Researcher: The target is a bacterial enoyl-CoA hydratase: MSGPVRIDRRGDVVVWTLDNPATRNAISDPETITALEDAIAEADHDLGVRVAILTAAGPAFSSGGNIKDMRDRTGMFGGSPAELYRNYRHGIQRIPKALYYCEVPTIAAVNGPAVGAGCDVAMMCDIRIASTTATFAESFVRVGIVPGDGGAWLLSRAIGPARAAEMAYTGEPVDAATALEWGLISAVVEPELLLESAHTLATRIARQPPHALRMTKRLLRSAENHSLDGILDLSAAMQAAAHHTADHAEAVAAMLSRREPRFTGT

The starting nanobody, numbered sequentially, is: QVQLAESGGGLVQPGGSLRLSCSASGGTFRLVSMGWYRQAPGKQRELVASILNSKRGTTNYADSVKGRFTISRDNVEKRVYLEMNNLKPEDTAVYYCNARHRAEQYWGQGTQVTVSS

The two are predicted to dock like this:
Amino acid sequence: MSGPVRIDRRGDVVVWTLDNPATRNAISDPETITALEDAIAEADHDLGVRVAILTAAGPAFSSGGNIKDMRDRTGMFGGSPAELYRNYRHGIQRIPKALYYCEVPTIAAVNGPAVGAGCDVAMMCDIRIASTTATFAESFVRVGIVPGDGGAWLLSRAIGPARAAEMAYTGEPVDAATALEWGLISAVVEPELLLESAHTLATRIARQPPHALRMTKRLLRSAENHSLDGILDLSAAMQAAAHHTADHAEAVAAMLSRREPRFTGT
Amino acid sequence: QVQLAESGGGLVQPGGSLRLSCSASGGTFRLVSMGWYRQAPGKQRELVASILNSKRGTTNYADSVKGRFTISRDNVEKRVYLEMNNLKPEDTAVYYCNARHRAEQYWGQGTQVTVSS
């Protein structure tokens, strides 16, 4: 039995593939939540992983929460309001936290519809590229609930408050061309080219030294919650550490010799 | 219903050039992309080139045609063009105009391109 998240390693790049076709890659069940959180933690703790790609099998990226479980009040959607609150905090919300705080640069390769929590998960990655078949929907209001998995926080940061409100209030899907124009994604390709394009971008990132990549991601994420002076102070401390890595010395030597550097993570 | 009309196919010698044109009409929804696929006898239809319906007009090309083919569009007339240069015998195929609305694809009737001496 294959698990709901496939993990494939190609050198310095790991690929996480959501693979639950019966639910169009819903992510509200405990097995999927744990599998994805564990995959992210494994990559986070492995300095040999320089980039992660999150994608999905089949025609959809993710349907988000399981609608049948909502209808039947089963799984995470069962119980009292107090139990629901805890099921969110200790269940599905583990995914956006794990993606957001992961030190490894992450690319969402969005192969089809990303709906509700599925849209939020795509937004929690650092970079998003999409197939022409992709759509993005903050569809929570269409089922009478709210953006629960990070969208309320990240959507306006990605596309500005007016576009975020339009998406969140209508719940309507945004196609890949509009998503590109709004800055929600950085590239659109035909479906046949999506994984190759994701790997090409990942390779460009993976050429860089892993400590510097991970510190750079941490700075970019931290800046969302710090003053300019605070982030400059943090960056100065990180620079002091970075200047004393073997990879920094290798990068400078390679640049001066006009050769390709070989980074070791030290 | 979206309707696509191709033109510009034909017979050309190796090293020659052709320009395909495709116009889209009908339909009440936004097309995300337009482009061309081709199908040689006994083979599956494969992507040749596409262009996104966005201000940047991002293009995609199959590796086999990069540097030789150029896709462009006229947004006012909903028309796309494929400039095919330095044609090779392996480019021989029926070329189909394609348009996409999310997961839905629309196809033209196809135009034959034959590269032979």
């Amino acid at each position: 039995m294959s698990g709901p998240v496939r993990i494939d390693r190609r050198g310095d790049v790991v690929v996480w593939t959501l693979d639950n076709p019966a639910t169009r890659n819903a992510i509200s069940d405990p097995e999927t939540i744990t599998a994805l959180e564990d995959a992210i933690a494994e990559a986070d703790h492995d300095l040999g992983v320089r980039v992660a790609i999150l994608t999905a099998a089949g025609p959809a990226f993710s349907s988000g929460g399981n609608i049948k479980d909502m209808r039947d009040r089963t799984g995470m959607f069962g119980g009292s309001p107090a139990e629901l609150y805890r099921n969110y905090r200790h269940g599905i919300q583990r995914i956006p936290k794990a993606l957001y705080y992961c030190e490894v640069p992450t690319i969402a390769a969005v192969n089809g519809p990303a709906v509700g929590a599925g849209c939020d998960v795509a937004m929690m990655c650092d970079i998003r590229i999409a197939s022409t078949t992709a759509t993005f929907a903050e569809s929570f209001v269409r089922v009478g609930i709210v953006p629960g998995d990070g969208g309320a926080w990240l959507l306006s940061r990605a596309i500005g408050p007016a576009r975020a409100a339009e998406m969140a209030y209508t719940g309507e899907p945004v196609d890949a061309a509009t998503a590109l124009e709004w800055g929600l994604i950085s590239a659109v390709v035909e479906p046949e080219l999506l994984l190759e394009s994701a790997h090409t971008l990942a390779t460009r990132i993976a050429r860089q030294p892993p400590h510097a990549l991970r510190m750079t991601k941490r700075l970019l994420r931290s800046a969302e919650n710090h003053s300019l002076d605070g982030i400059l102070d943090l960056s100065a401390a990180m620079q002091a550490a970075a200047h004393h890595t073997a990879d920094h010395a290798e990068a400078v030597a390679a640049m001066l010799s006009r050769r390709e550097p070989r980074f070791t993570g030290t | 219903q979206v309707q696509l009309a191709e033109s510009g196919g034909g017979l050309v010698q190796p090293g020659g050039s052709l320009r395909l044109s495709c116009s889209a009409s009908g339909g009440t929804f936004r097309l995300v992309s337009m482009g061309w696929y081709r199908q040689a006898p006994g083979k599956q239809r494969e992507l040749v080139a596409s262009i996104l319906n966005s201000k940047r007009g991002t293009t995609n090309y199959a590796d086999s045609v990069k540097g030789r083919f150029t896709i462009s569009r006229d947004n006012v007339e909903k028309r796309v063009y494929l400039e095919m240069n330095n044609l090779k015998p392996e480019d021989t195929a029926v070329y189909y105009c394609n348009a996409r609305h999310r997961a839905e694809q629309y196809w033209g009737q196809g135009t034959q391109v034959t590269v032979s001496s």

Modeller: All structures and binding effects here are predicted, not measured.

Researcher: In the binder, S54 and K55 of CDR2 graze target E181, with S54 also near L180, while A103 of CDR3 grazes target T133. Is S54T/K55P/A103Q predicted to bind more tightly or more loosely?

Modeller: More tightly, so it becomes the parent sequence. T54 rests against target A177 and E181, and P55 against E181, though binder L52 leaves A177. Q103 reaches target P113 and hydrogen-bonds to the T133 backbone, which alanine's side chain cannot do. That may help, but the edits aren't separated.

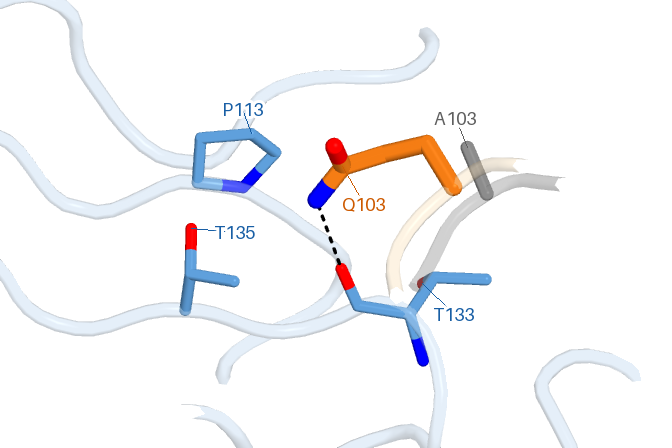
A103Q beside target P113, T133 and T135, with the old side chain gray, the new one orange and target residues blue. These views use one predicted model apiece and draw its polar contacts as dashes; the description keeps to bonds found in a majority of the models.

Researcher: T58V/Q103R replaces that glutamine and a CDR2 threonine that brushes target L180. True or false: predicted binding is weaker than the parent's.

Modeller: True, so the parent stays. V58 only skims target L180 and V188, and binder L52 regains A177. R103 still meets target P113 but loses the backbone hydrogen bond, a plausible cause.

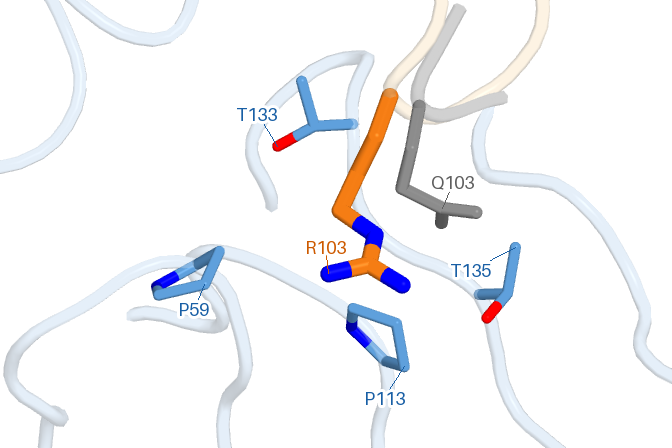
Q103R with target P59, P113, T133 and T135.

Researcher: Binder S50 in CDR2 hydrogen-bonds to target E190. In CDR3, R100 salt-bridges E190, hydrogen-bonds to T132 and lies against T133 and P191, while R102 touches T135. Is S50T/R100F/R102K deleterious?

Modeller: Yes, severely in the prediction, with no reliable placement on the target. Phenylalanine cannot replace arginine's charge or hydrogen bonds, though the other edits may contribute.

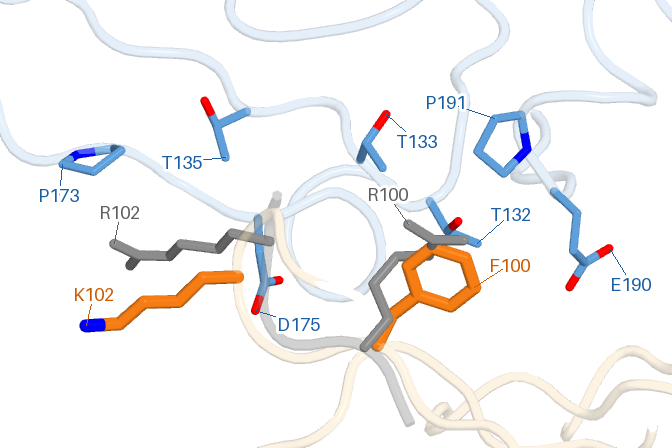
R100F and R102K with target T132, T135, P173, E190 and P191.

Researcher: Does R102D alone, at that contact with target T135, make the association less stable?

Modeller: Yes, modelled stability falls. D102 sits near target D175, and binder R100 loses packing against T132 and T133. Repulsion between the aspartates probably unsettles the loop.

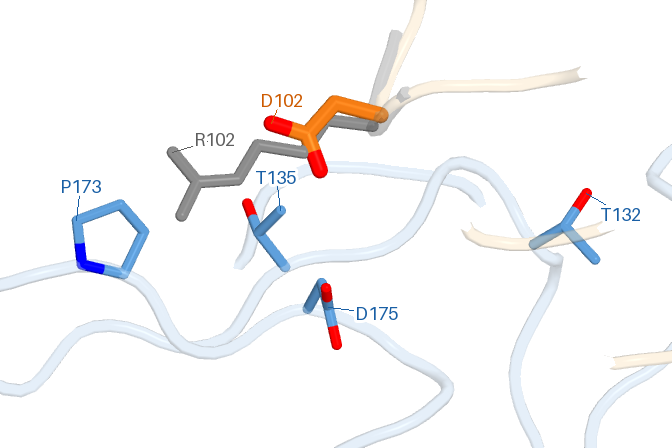
R102D with target T132, T135, P173 and D175.

Researcher: Binder S33 in CDR1 hydrogen-bonds to target E190, and L52 in CDR2 leans on target V188. Can I order S33G/L52P without worrying about losing binding?

Modeller: No, predicted binding drops sharply, and the pose is uncertain. Glycine removes the hydroxyl and proline constrains the backbone, so either could be responsible.

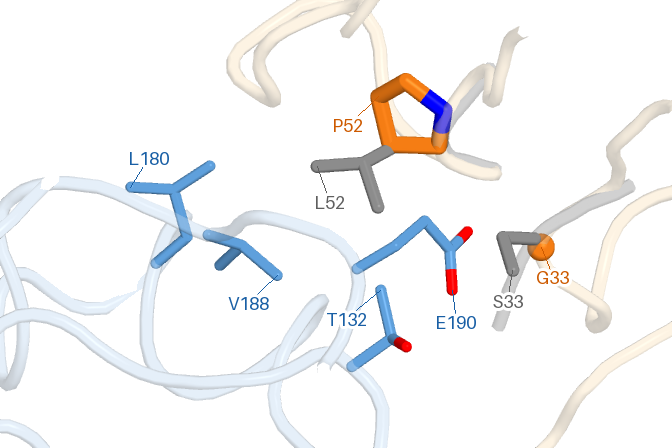
S33G/L52P laid onto the earlier pose, with target T132, L180, V188 and E190.

Researcher: Binder T54 contacts target A177 and E181, Q103 holds P113 and the T133 backbone, and Q105 in CDR3 has no steady partner. Is T54G/Q103N/Q105R tighter or looser?

Modeller: Much looser, as modelled. R105 gains a salt bridge to target E192, but G54 loses contact and N103 hardly reaches T133. The new charge pair apparently cannot offset those losses.

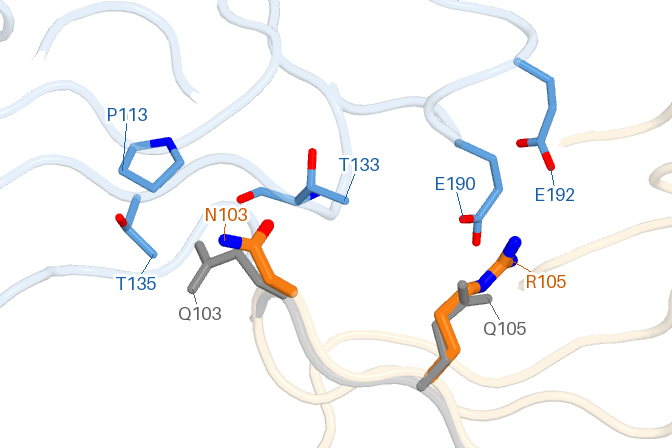
Q103N and Q105R with target P113, T133 and E192.

Researcher: S33R/T54V changes the serine bonded to target E190 and the threonine against A177 and E181. True or false: it binds less tightly.

Modeller: True, by a wide predicted margin, and no dependable pose emerges. Arginine complements glutamate's charge but may not fit serine's space. The valine's share is unknown.

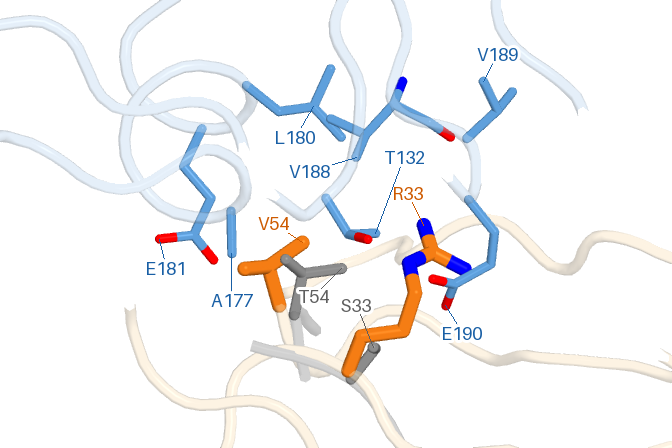
S33R/T54V laid onto the earlier pose, with target A177, E181 and E190.

Researcher: Binder V32 in CDR1 sits against target T132 and D175, S50 bonds to E190, and T58 brushes L180. Is V32I/S50K/T58H deleterious?

Modeller: Yes, the computed loss is large. I32 adds target A177, K50 salt-bridges E190, and H58 still only brushes L180. Binder R30 gains a salt bridge to target D175, but L47 loses packing on E190, T54 leaves E181, and Q103 shifts from P113 toward P59 and T133. The bulkier residues may displace the interface.

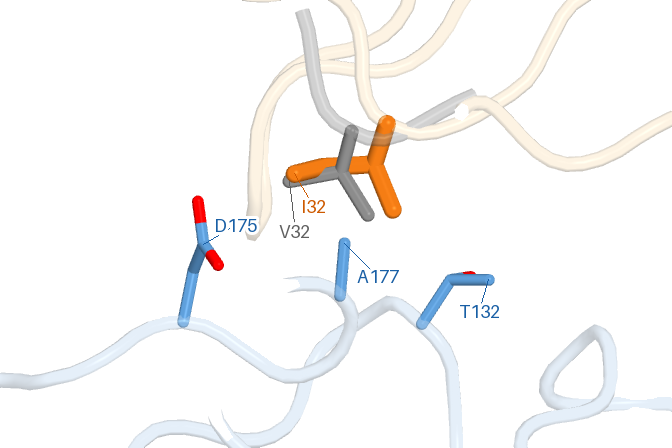
V32I with target T132, D175 and A177.

Researcher: Does T54A, at the contact with target A177 and E181, destabilize the association?

Modeller: No, predicted stability is about the same, and the parent keeps threonine. A54 just grazes target A177, which binder L52 now contacts again. Threonine's packing seems dispensable, perhaps because leucine compensates.

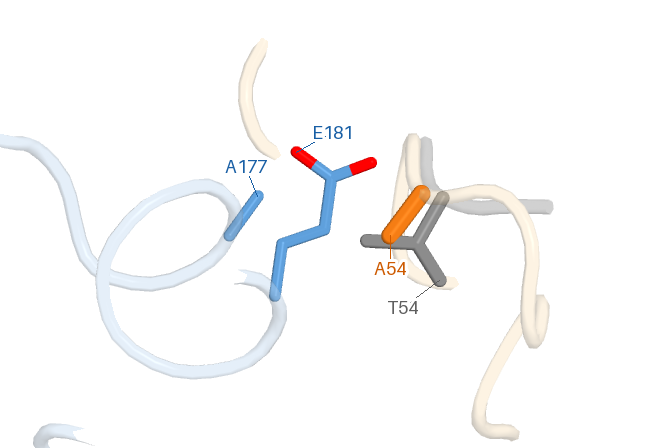
T54A with target A177 and E181.

Researcher: In CDR2, P55 rests on target E181 and R56 has no lasting contact. Can I order P55K/R56K without losing binding?

Modeller: Yes, binding is predicted to improve, and this becomes the parent sequence. The restored K55 only skims target E181, and K56 has no steady partner. The contacts don't explain the gain.

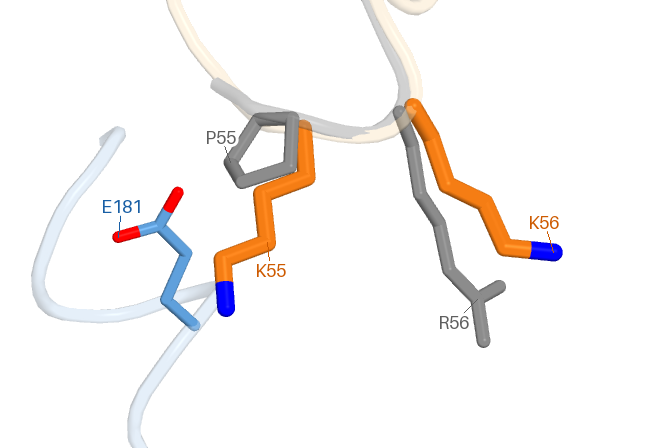
P55K/R56K with target E181.

Researcher: Binder R100 links target E190, T132, T133 and P191. Is R100L alone tighter or looser?

Modeller: Far looser in the prediction, with no trustworthy pose. Like phenylalanine, leucine offers only nonpolar surface, suggesting that this site needs arginine's salt bridge and hydrogen bonding.

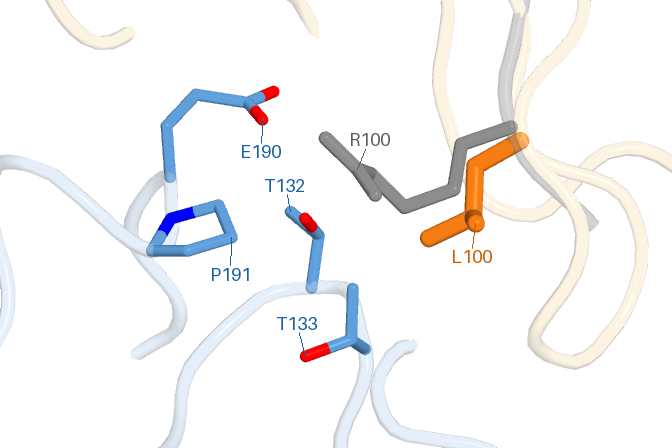
R100L with target T132, T133, E190 and P191.

Researcher: L52G removes the binder side chain against target V188. True or false: binding weakens.

Modeller: True, predicted binding falls steeply and the placement becomes unreliable. Glycine probably leaves a hydrophobic gap and loosens CDR2.

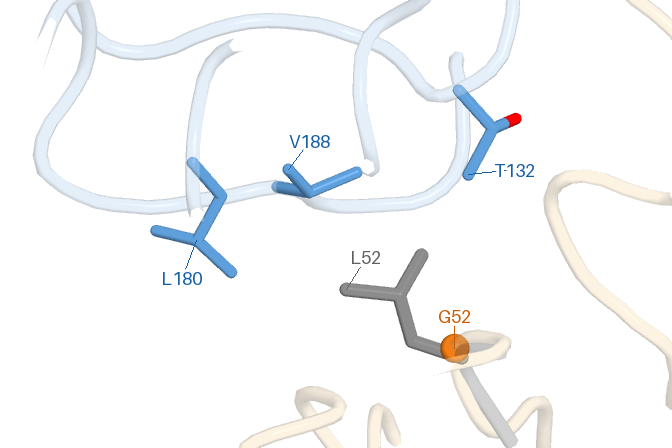
L52G with target T132, L180 and V188.

Researcher: Binder V32 meets target T132 and D175, L52 meets V188, and N53 in CDR2 grazes A177 and E181. Is V32L/L52R/N53S deleterious?

Modeller: Yes, strongly so in the model, which cannot place it confidently. A charge against hydrophobic V188 is one suspect, and crowding at binder position 32 is another.

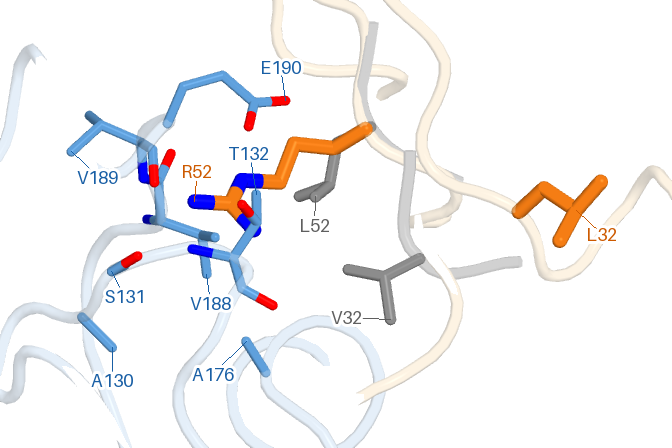
V32L and L52R laid onto the earlier pose, with target T132, A176, V188 and E190.

Researcher: Does Q103N alone, at the contact with target P113 and the T133 backbone, make the association less stable?

Modeller: Yes, predicted stability drops greatly. N103 scarcely touches either residue, and binder R102 loses a hydrogen bond to the target P173 backbone. Asparagine keeps the amide but is one methylene shorter, so reach appears critical.

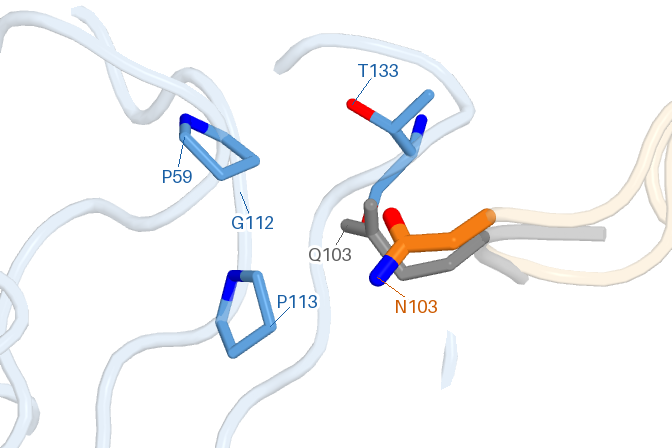
Q103N with target P59, G112, P113 and T133.

Researcher: Can I order L52I, at the contact with target V188, without losing binding?

Modeller: Yes, predicted binding improves, making this the parent sequence. I52 contacts the same V188. Its branching nearer the backbone may fit better or steady the loop, though no new contact accounts for the gain.

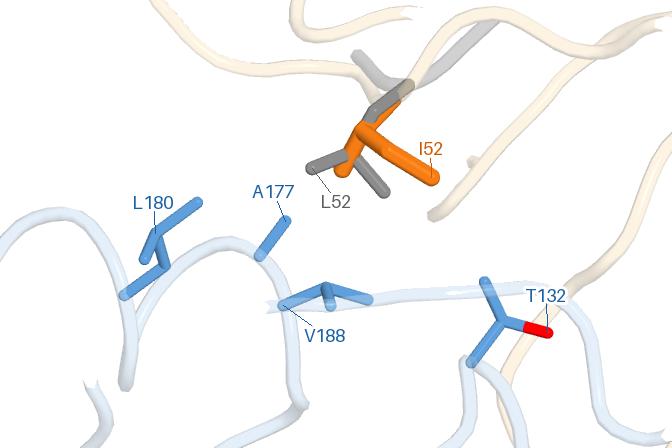
L52I with target T132, A177, L180 and V188.

Researcher: Q103Y replaces the binder glutamine on target P113 and the T133 backbone. Tighter or looser?

Modeller: Much looser, as computed. Y103 only grazes target T133, losing both the P113 packing and the hydrogen bond. The rigid ring probably cannot follow glutamine's path.

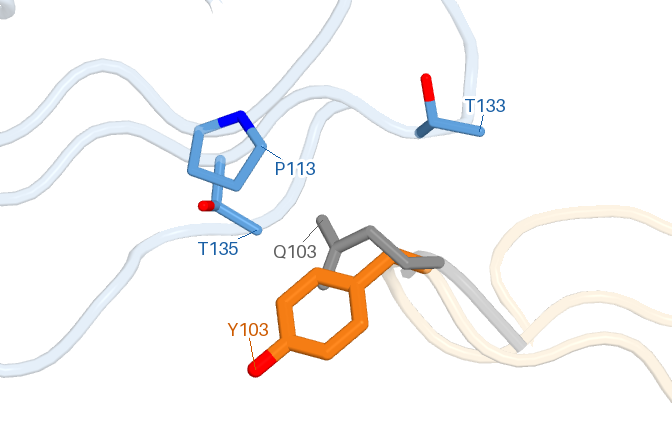
Q103Y with target P113, T133 and T135.

Researcher: Which design comes out best?

Modeller: The one carrying L52I/S54T/R56K/A103Q, predicted to bind far better than the start, with a confidently modelled interface: QVQLAESGGGLVQPGGSLRLSCSASGGTFRLVSMGWYRQAPGKQRELVASIINTKKGTTNYADSVKGRFTISRDNVEKRVYLEMNNLKPEDTAVYYCNARHRQEQYWGQGTQVTVSS

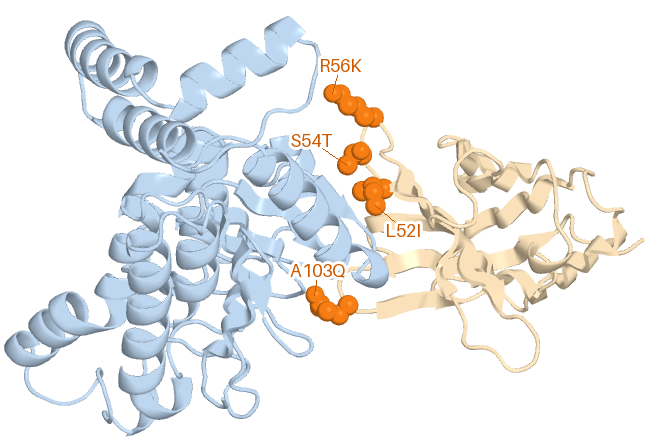
The final complex, with the target pale blue, the binder pale orange and side chains that differ from the start as orange spheres.

Researcher: What does this target want from a binder?

Modeller: The predictions favor surrounding target E190 with polar partners: arginine at binder position 100, small hydroxyls at 33 and 50, and N60 bonding to its backbone. They also favor a branched hydrophobic residue at 52 against target V188, ideally isoleucine, and glutamine at 103, which reaches P113 and the T133 backbone.

Binder R30 pairs with target E181, Y37 bonds to E192 and L47 covers L193, though none was varied. Position 54 tolerates alanine.

The predictions disfavor nonpolar residues at binder position 100, glycine at 52, aspartate at 102 near target D175, and asparagine or tyrosine at 103. Larger residues at 32, 33 and 50, and arginine at 52 or 103, also fare badly, but only appear in combinations. Even on this acidic surface, an added salt bridge does not guarantee better predicted binding.